Student: The target is a t-SNARE coiled-coil homology domain-containing protein from Pseudomonadota.

Target sequence: MDAITVRIREINVVTSTIASAVEEQSTATQEIVRNVAQAATGTAEVTSNIAGVAQASEDTGAAASQVLASASELSRQSEHLTSEVHRFLQSVRAA

Starting minibinder sequence: SKEKQLRRAEKIEKILEESQVQLDNMAANLKKIKKNLKKFKKYDPEVAKKTEAFIKDIEAGMKRLEDIMEAVDKLVKKIKKLIS

Modelled complex:
């Protein structure tokens, strides 16, 4: 029992830390991806004056959109992970 | 029950696997942006500099998340061993 209680406390501390870090990372990732999309949009405007760079700007915008999509999915998965870890801890504590 | 606890641990492992796929996809797309960044440095160094800084921030966040995911994976595996 004491060993299990210690491990549950360790899991709780790690889980809380992970949940906070993942939420912080999700927020920071969304903010960074918005900034990348904004920079890519500005890049597209400059490239409209230079035909040779137009394709690179379009490709950059597409890649930035995919980074945003992946960051959004990571945010959802982080929320799911937090919930599953919480349920797991409840299961361990109930036993 | 131990079986329910093992199923929950395996769900966590699956979420970690899916998250790694997203991180890998992210890295691949950032690599594409980095290649195009070289062209932007030639034509608009200021925009290129801002994009480079943003890429660094994203990569730092990705590395931190990978480190956290690895720590969670190790903890889950340790707990699975204790349950079995």
């Amino acid at each position: 029992m004491d060993a299990i209680t210690v491990r549950i406390r360790e899991i709780n501390v790690v889980t809380s830390t992970i949940a906070s870090a993942v939420e912080e990372q999700s927020t920071a990732t969304q903010e960074i991806v918005r900034n990348v999309a904004q920079a890519a949009t500005g890049t597209a405007e400059v490239t409209s004056n230079i035909a040779g760079v137009a394709q690179a700007s379009e490709d950059t915008g597409a890649a930035a959109s995919q980074v945003l999509a992946s960051a959004s999915e990571l945010s959802r998965q982080s929320e799911h992970l937090t919930s599953e870890v919480h349920r797991f801890l409840q299961s361990v504590r109930a036993a | 029950s131990k079986e329910k606890q093992l199923r929950r641990a395996e769900k966590i492992e699956k979420i970690l696997e899916e998250s790694q796929v997203q991180l890998d996809n992210m890295a691949a797309n950032l690599k594409k942006i980095k290649k195009n960044l070289k062209k932007f440095k030639k034509y608009d160094p200021e925009v290129a500099k801002k994009t480079e800084a943003f890429i660094k921030d994203i990569e730092a966040g990705m590395k931190r998340l990978e480190d956290i995911m690895e720590a969670v994976d190790k903890l889950v595996k340790k707990i699975k061993k204790l349950i079995s």

Tutor: All structures and binding effects discussed here are computed predictions, not experimental measurements.

Student: How does S19T+K78Y fare against the target, with the starting design as the reference?

Tutor: It is predicted to fare worse. On the binder's first helix, Thr19 keeps serine's hydrogen bonding to target Gln77 and also touches target Leu74, while binder Leu23 loses its contact with that leucine. The added methyl group may crowd this patch. Binder position 78, on the second helix, has no stable target contact before or after, though its effect cannot be separated out. The reference stays.

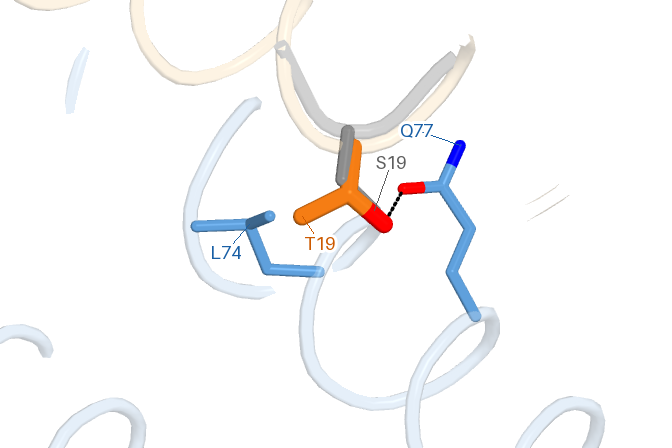
S19T near target Leu74 and Gln77, with the old binder overlaid on the new pose; the old side chain is gray, the new one orange and target residues blue. The close-ups each come from a single predicted structure, whose polar contacts are dashed; some don't hold up in repeat predictions, and the text doesn't count them.

Student: Q5D+I58V: good idea or bad idea for binding?

Tutor: Neither, really; predicted binding holds steady. Binder Asp5, like the glutamine before it, hydrogen-bonds to target Ser91 and rests against Ser91 and Val92. At binder position 58, the smaller valine leaves target Val36 and only grazes Val67. Neither substitution is kept.

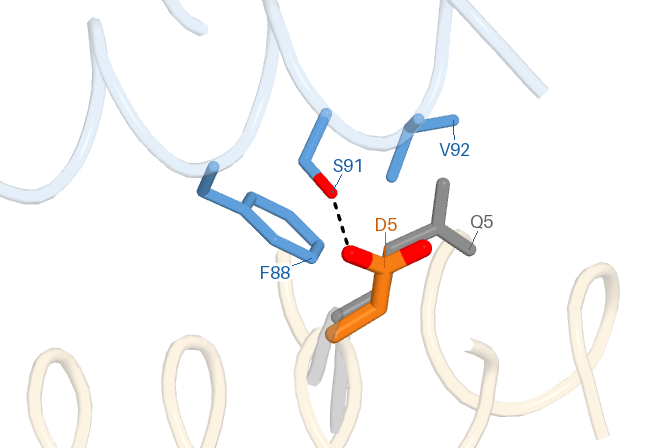
Q5D beside target Phe88, Ser91 and Val92, with the old binder overlaid on the new pose.

Student: Does Q22H+L23A weaken or strengthen the association?

Tutor: It weakens it, in the prediction. In the reference, binder Gln22 hydrogen-bonds to target Ser70 and lies against Glu73 and Leu74, and binder Leu23 also covers that leucine. Alanine probably falls short, and histidine may miss the hydrogen bond, but this design cannot be placed reliably on the target, so its contacts are unknown.

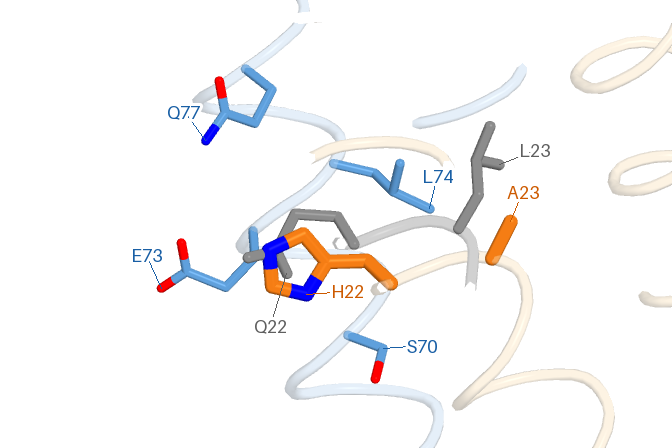
Q22H+L23A with target Ser70, Glu73, Leu74 and Gln77.

Student: Would M26K+I68L be expected to raise or lower binding?

Tutor: Lower it, most likely by a lot. Binder Met26 normally sits against target Val67, Ser70 and Ala71, and binder Ile68 against target Ala21. Burying lysine's charge in a largely nonpolar patch is a plausible cause, although the substitutions come together and there is no dependable structure to check.

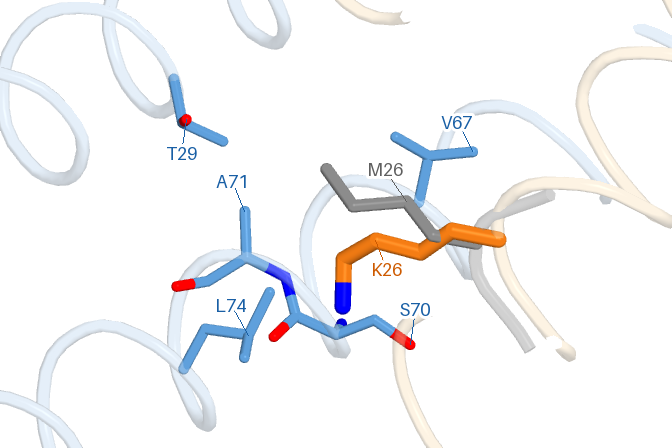
M26K overlaid on the earlier pose, near target Val67, Ser70, Ala71 and Leu74.

Student: Give a verdict on N29V+L30V+I33Q: tighter, looser or the same?

Tutor: Looser, as modelled. In the reference, binder Asn29 meets target Ala63 and Gln66, binder Leu30 meets target Val67, and binder Ile33 covers target Thr60, Ala63 and Ala64. The new arrangement is uncertain. Valines suit helices relatively poorly, and glutamine brings a polar group to a mostly nonpolar surface; either could contribute.

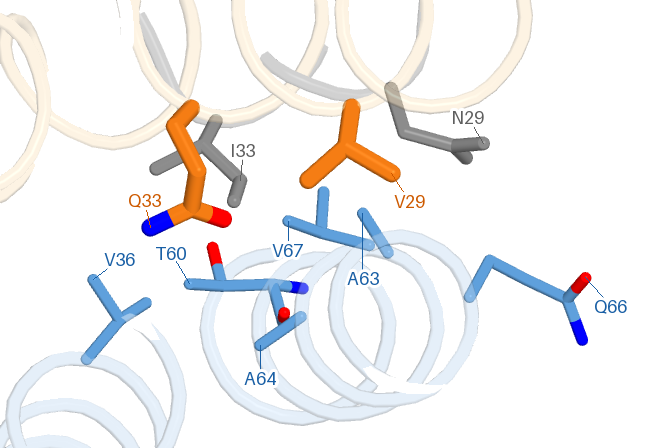
N29V+I33Q overlaid on the earlier pose, near target Thr60, Ala63, Ala64 and Gln66.

Student: Is I12T+Q22D going to bind the target worse?

Tutor: Yes, far worse by prediction, with no trustworthy bound structure. Binder Ile12 ordinarily nestles among target Leu81, Glu84, Val85 and Phe88, where threonine would offer less hydrophobic surface. Binder Asp22 would put a negative charge near target Glu73 and might not reach Ser70. Either or both could be responsible.

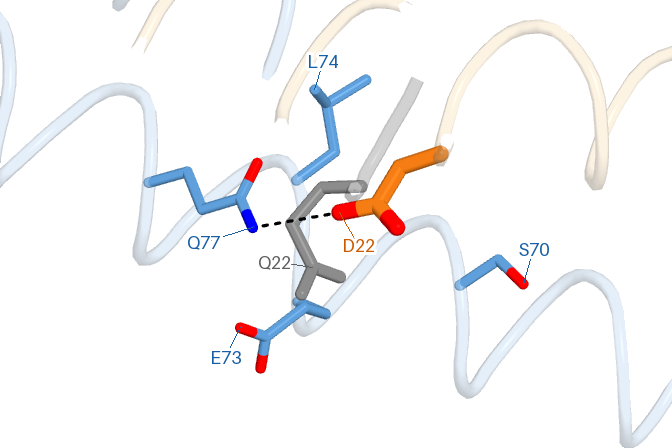
Q22D with target Ser70, Glu73, Leu74 and Gln77.

Student: How does L30P+F54Y compare with the reference?

Tutor: It is expected to fare much worse. Binder Leu30 contacts target Val67 in the reference, and binder Phe54 contacts target Ala39. Proline lacks the backbone hydrogen a helix needs, so it probably disrupts the first helix. With the design's placement unresolved, the tyrosine's share is unclear.

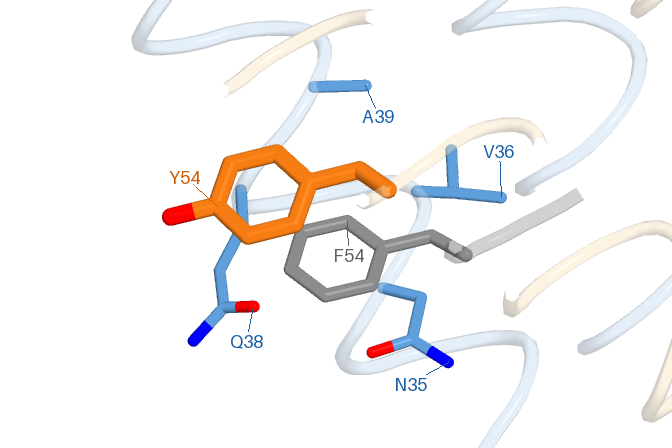
F54Y near target Asn35, Val36, Gln38 and Ala39.

Student: Is Q22N+I79L a good or bad idea for binding?

Tutor: Bad idea; computed binding drops. Asparagine keeps binder Gln22's amide but has less reach toward target Ser70, and leucine reshapes binder Ile79, which leans on target Phe88. These are only possible causes, since the new contacts cannot be read with confidence. The starting design remains the reference.

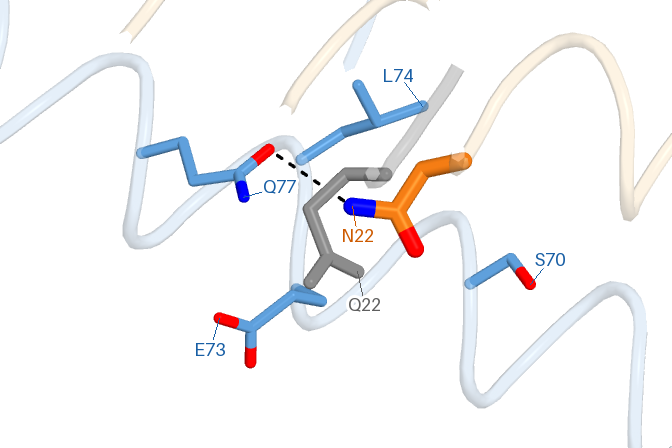
Q22N with target Ser70, Glu73, Leu74 and Gln77.

Student: Does N25I+R64I+I68Y weaken or strengthen the association?

Tutor: It strengthens the predicted association, and this design becomes the reference. Where binder Ile68 touches target Ala21, Tyr68 reaches target Val22 and Leu81 and hydrogen-bonds to Thr82. Its ring offers packing surface, and its hydroxyl a polar partner. Binder positions 25 and 64 only brush the target before and after, so tyrosine looks the likeliest contributor, though it is not tested alone. Binder Phe54 and Ile58 also gain contact with target Val67.

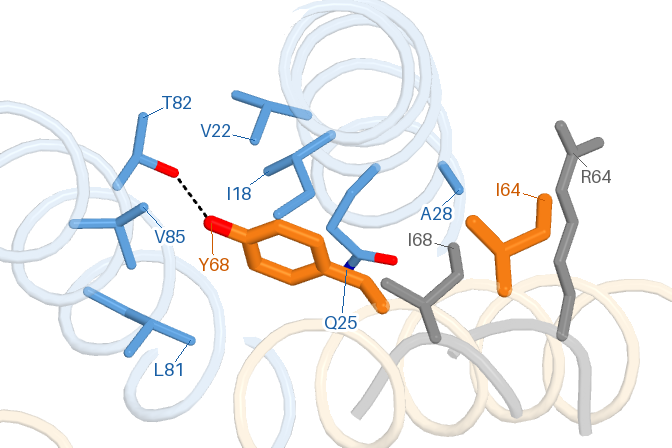
R64I+I68Y with target Val22, Gln25, Ala28, Leu81 and Thr82.

Student: Relative to that reference, should I33L raise or lower binding?

Tutor: Lower it, the prediction says. Binder Leu33 still meets target Thr60 and Ala63 but loses Ala64. Leucine and isoleucine are the same size and differ in branching, so shape appears to matter against these small residues. Isoleucine stays.

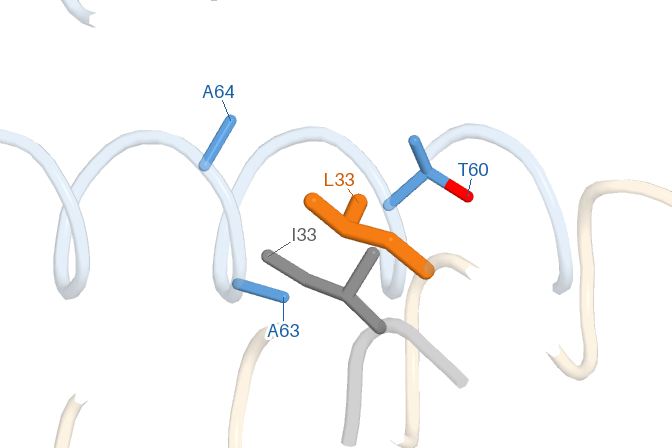
I33L against target Thr60, Ala63 and Ala64.

Student: Your verdict on L82F: tighter, looser or the same?

Tutor: About the same, as computed. Near the binder's C-terminus, Leu82 rests on target Arg7, whereas Phe82 rests on target Ile4. That looks like an even trade at the edge of the interface, and it is not carried forward.

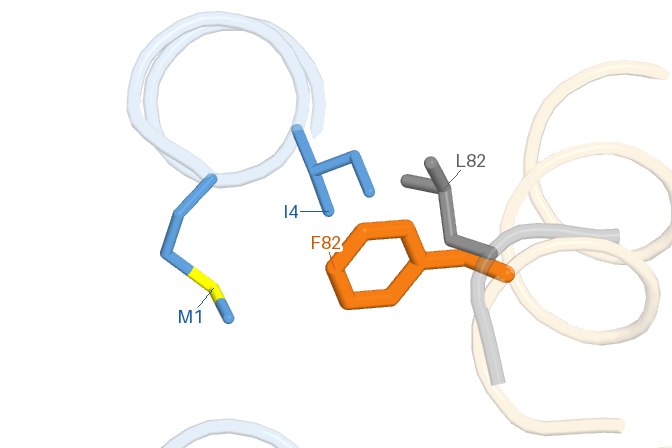
L82F near target Met1 and Ile4, with the old binder overlaid on the new pose.

Student: Will S19T+I64H+L75W bind worse?

Tutor: Yes, the predicted loss is large. Binder Trp75 keeps leucine's contacts with target Val14, Ile18 and Leu89, adds Val85 and Phe88, and hydrogen-bonds to Thr15. Binder His64 settles against target Ala28, and binder Thr19 still bonds to target Gln77. These contacts do not explain the drop. The bulky tryptophan might shift the fit, since binder Gln5 and Phe54 lose some packing, but S19T also appears in an earlier unfavorable design.

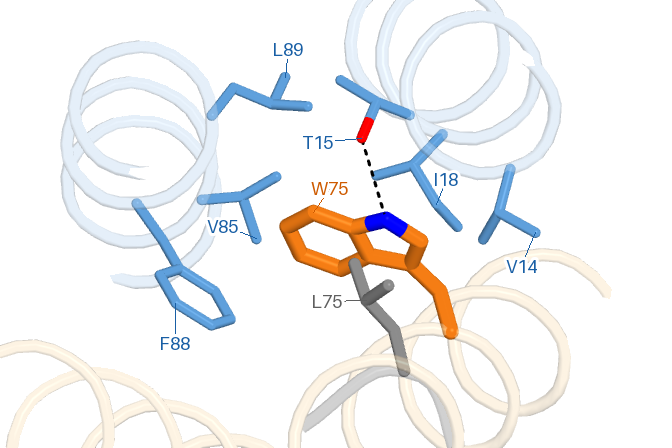
L75W among target Val14, Thr15, Ile18, Val85, Phe88 and Leu89.

Student: How does F40M+D57I+I79L fare beside the reference?

Tutor: Worse, according to the prediction. Binder Phe40 spans target Val53, Ala56, Ser57 and Thr60, while methionine retains only Thr60. Binder Leu79 keeps target Ile11 and Phe88 but loses Val92, and binder position 57 touches target Asn35 either way. Thinner packing at both ends of the interface is a reasonable explanation.

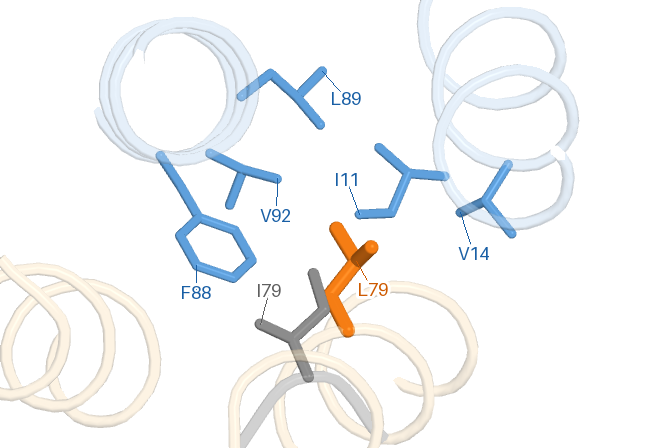
I79L near target Ile11, Phe88 and Val92.

Student: F54Y+L75R+L82F: good idea or bad?

Tutor: Bad idea; modelled affinity falls. Binder Tyr54 keeps target Ala39 but trades Ala64 and Val67 for Gln38. Binder Arg75 exchanges target Leu89 for Thr17, bringing a charge beside Val14 and Ile18. Binder Tyr68 also loses its hydrogen bond to target Thr82. Since L82F alone changes little, the added polarity at 54 or 75 is more suspect. The reference is unchanged.

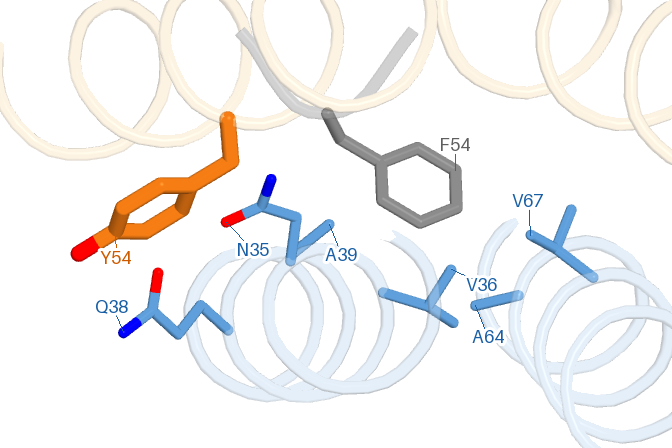
F54Y with target Gln38, Ala39, Ala64 and Val67.

Student: Does L65Q weaken or strengthen binding?

Tutor: It is predicted to strengthen it, and Gln65 joins the reference. Like leucine, it lies against target Leu74; meanwhile binder Val72 gains target Leu81, and binder Met26 loses target Leu74. Those shifts do not clearly explain the gain. The amide may suit polar neighbors such as target Gln25, Thr29 and Ser78.

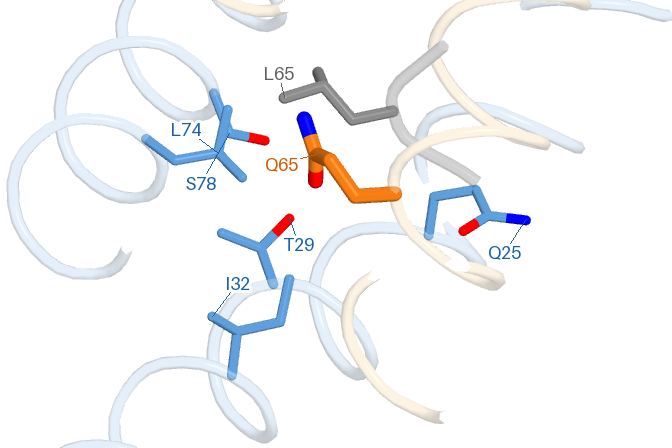
L65Q among target Gln25, Thr29, Ile32, Leu74 and Ser78.

Student: Would K4I be expected to raise or lower binding?

Tutor: Neither; expected binding is about unchanged. Binder position 4 makes no lasting target contact as lysine or isoleucine. Binder Val47 and Leu75 pick up target Val46 and Val14, respectively, without evident benefit, so lysine stays.

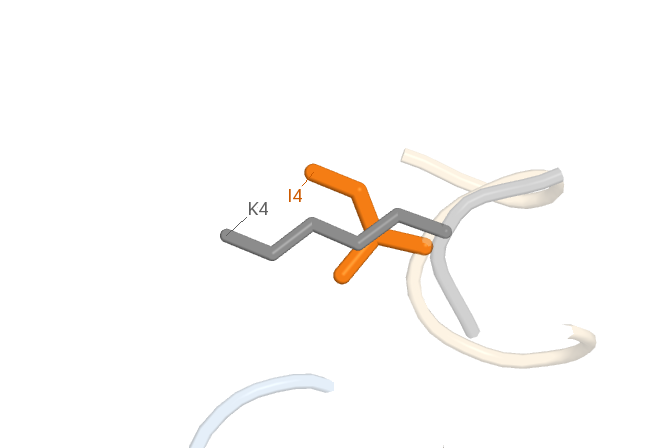
K4I, with no target residue close enough to be drawn.

Student: And Q5I+V47R: tighter, looser or the same?

Tutor: Tighter, in the prediction, and both are kept. Binder Ile5 gives up glutamine's hydrogen bond to the backbone of target Ser91, but retains packing with Ser91 and Val92 and adds Phe88. Binder Val47 has no consistent contact in the reference, whereas the longer Arg47 reaches target Val46 and Ser57 and hydrogen-bonds to the Val46 backbone. Either substitution could outweigh the salt bridge lost between binder Lys11 and target Glu84.

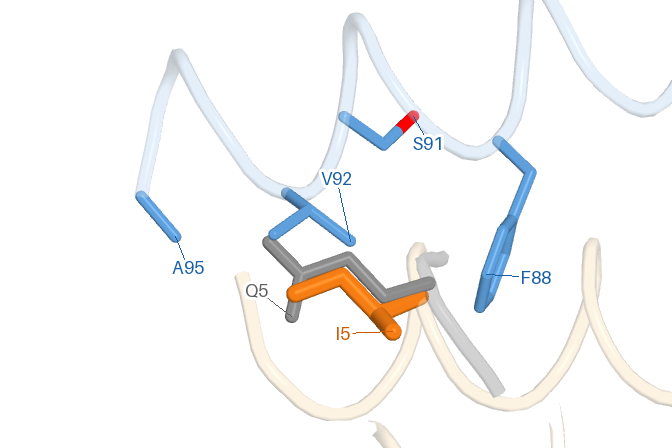
Q5I beside target Phe88, Ser91, Val92 and Ala95.

Student: Which design ranks best overall?

Tutor: The one carrying Q5I+N25I+V47R+R64I+L65Q+I68Y. It is predicted to bind far better than the start, with a confidently modelled interface in which binder Gln65 also hydrogen-bonds to target Ser78.

Its sequence: SKEKILRRAEKIEKILEESQVQLDIMAANLKKIKKNLKKFKKYDPERAKKTEAFIKDIEAGMKIQEDYMEAVDKLVKKIKKLIS

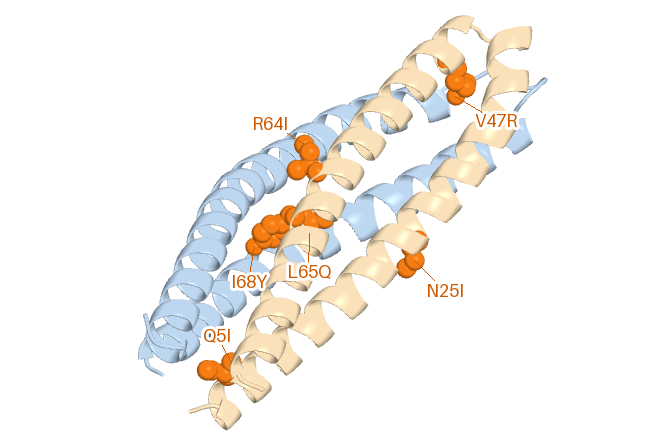
The whole final complex, with the target pale blue, the binder pale orange and side chains that differ from the start as orange spheres.

Student: So what does this target want from a binder?

Tutor: The predictions favor a long hydrophobic stripe on the binder's first helix: Ile5 and Ile12 around target Phe88, Met26 and Leu30 at target Val67, branched Ile33 over target Ala63 and Ala64, and aromatic Phe40 near target Val53. Polar binder residues punctuate it, with Ser19, Gln22 and Asn36 hydrogen-bonding to target Gln77, Ser70 and Thr60, respectively.

On the binder's second helix, they favor nonpolar Phe54, Leu75 and Ile79, alongside side chains that both pack and hydrogen-bond: Arg47, Gln65 and Tyr68. Of the retained substitutions, only L65Q shows its benefit in isolation.

They disfavor leucine at binder position 33. With less certainty, because the substitutions come in groups, they also disfavor proline within a helix, charge at 26 or 75, a smaller polar residue at 12, replacing Gln22, losing the ring at 40, tyrosine at 54 and tryptophan at 75. Matching the local shape and polarity appears to matter more than simply adding contacts.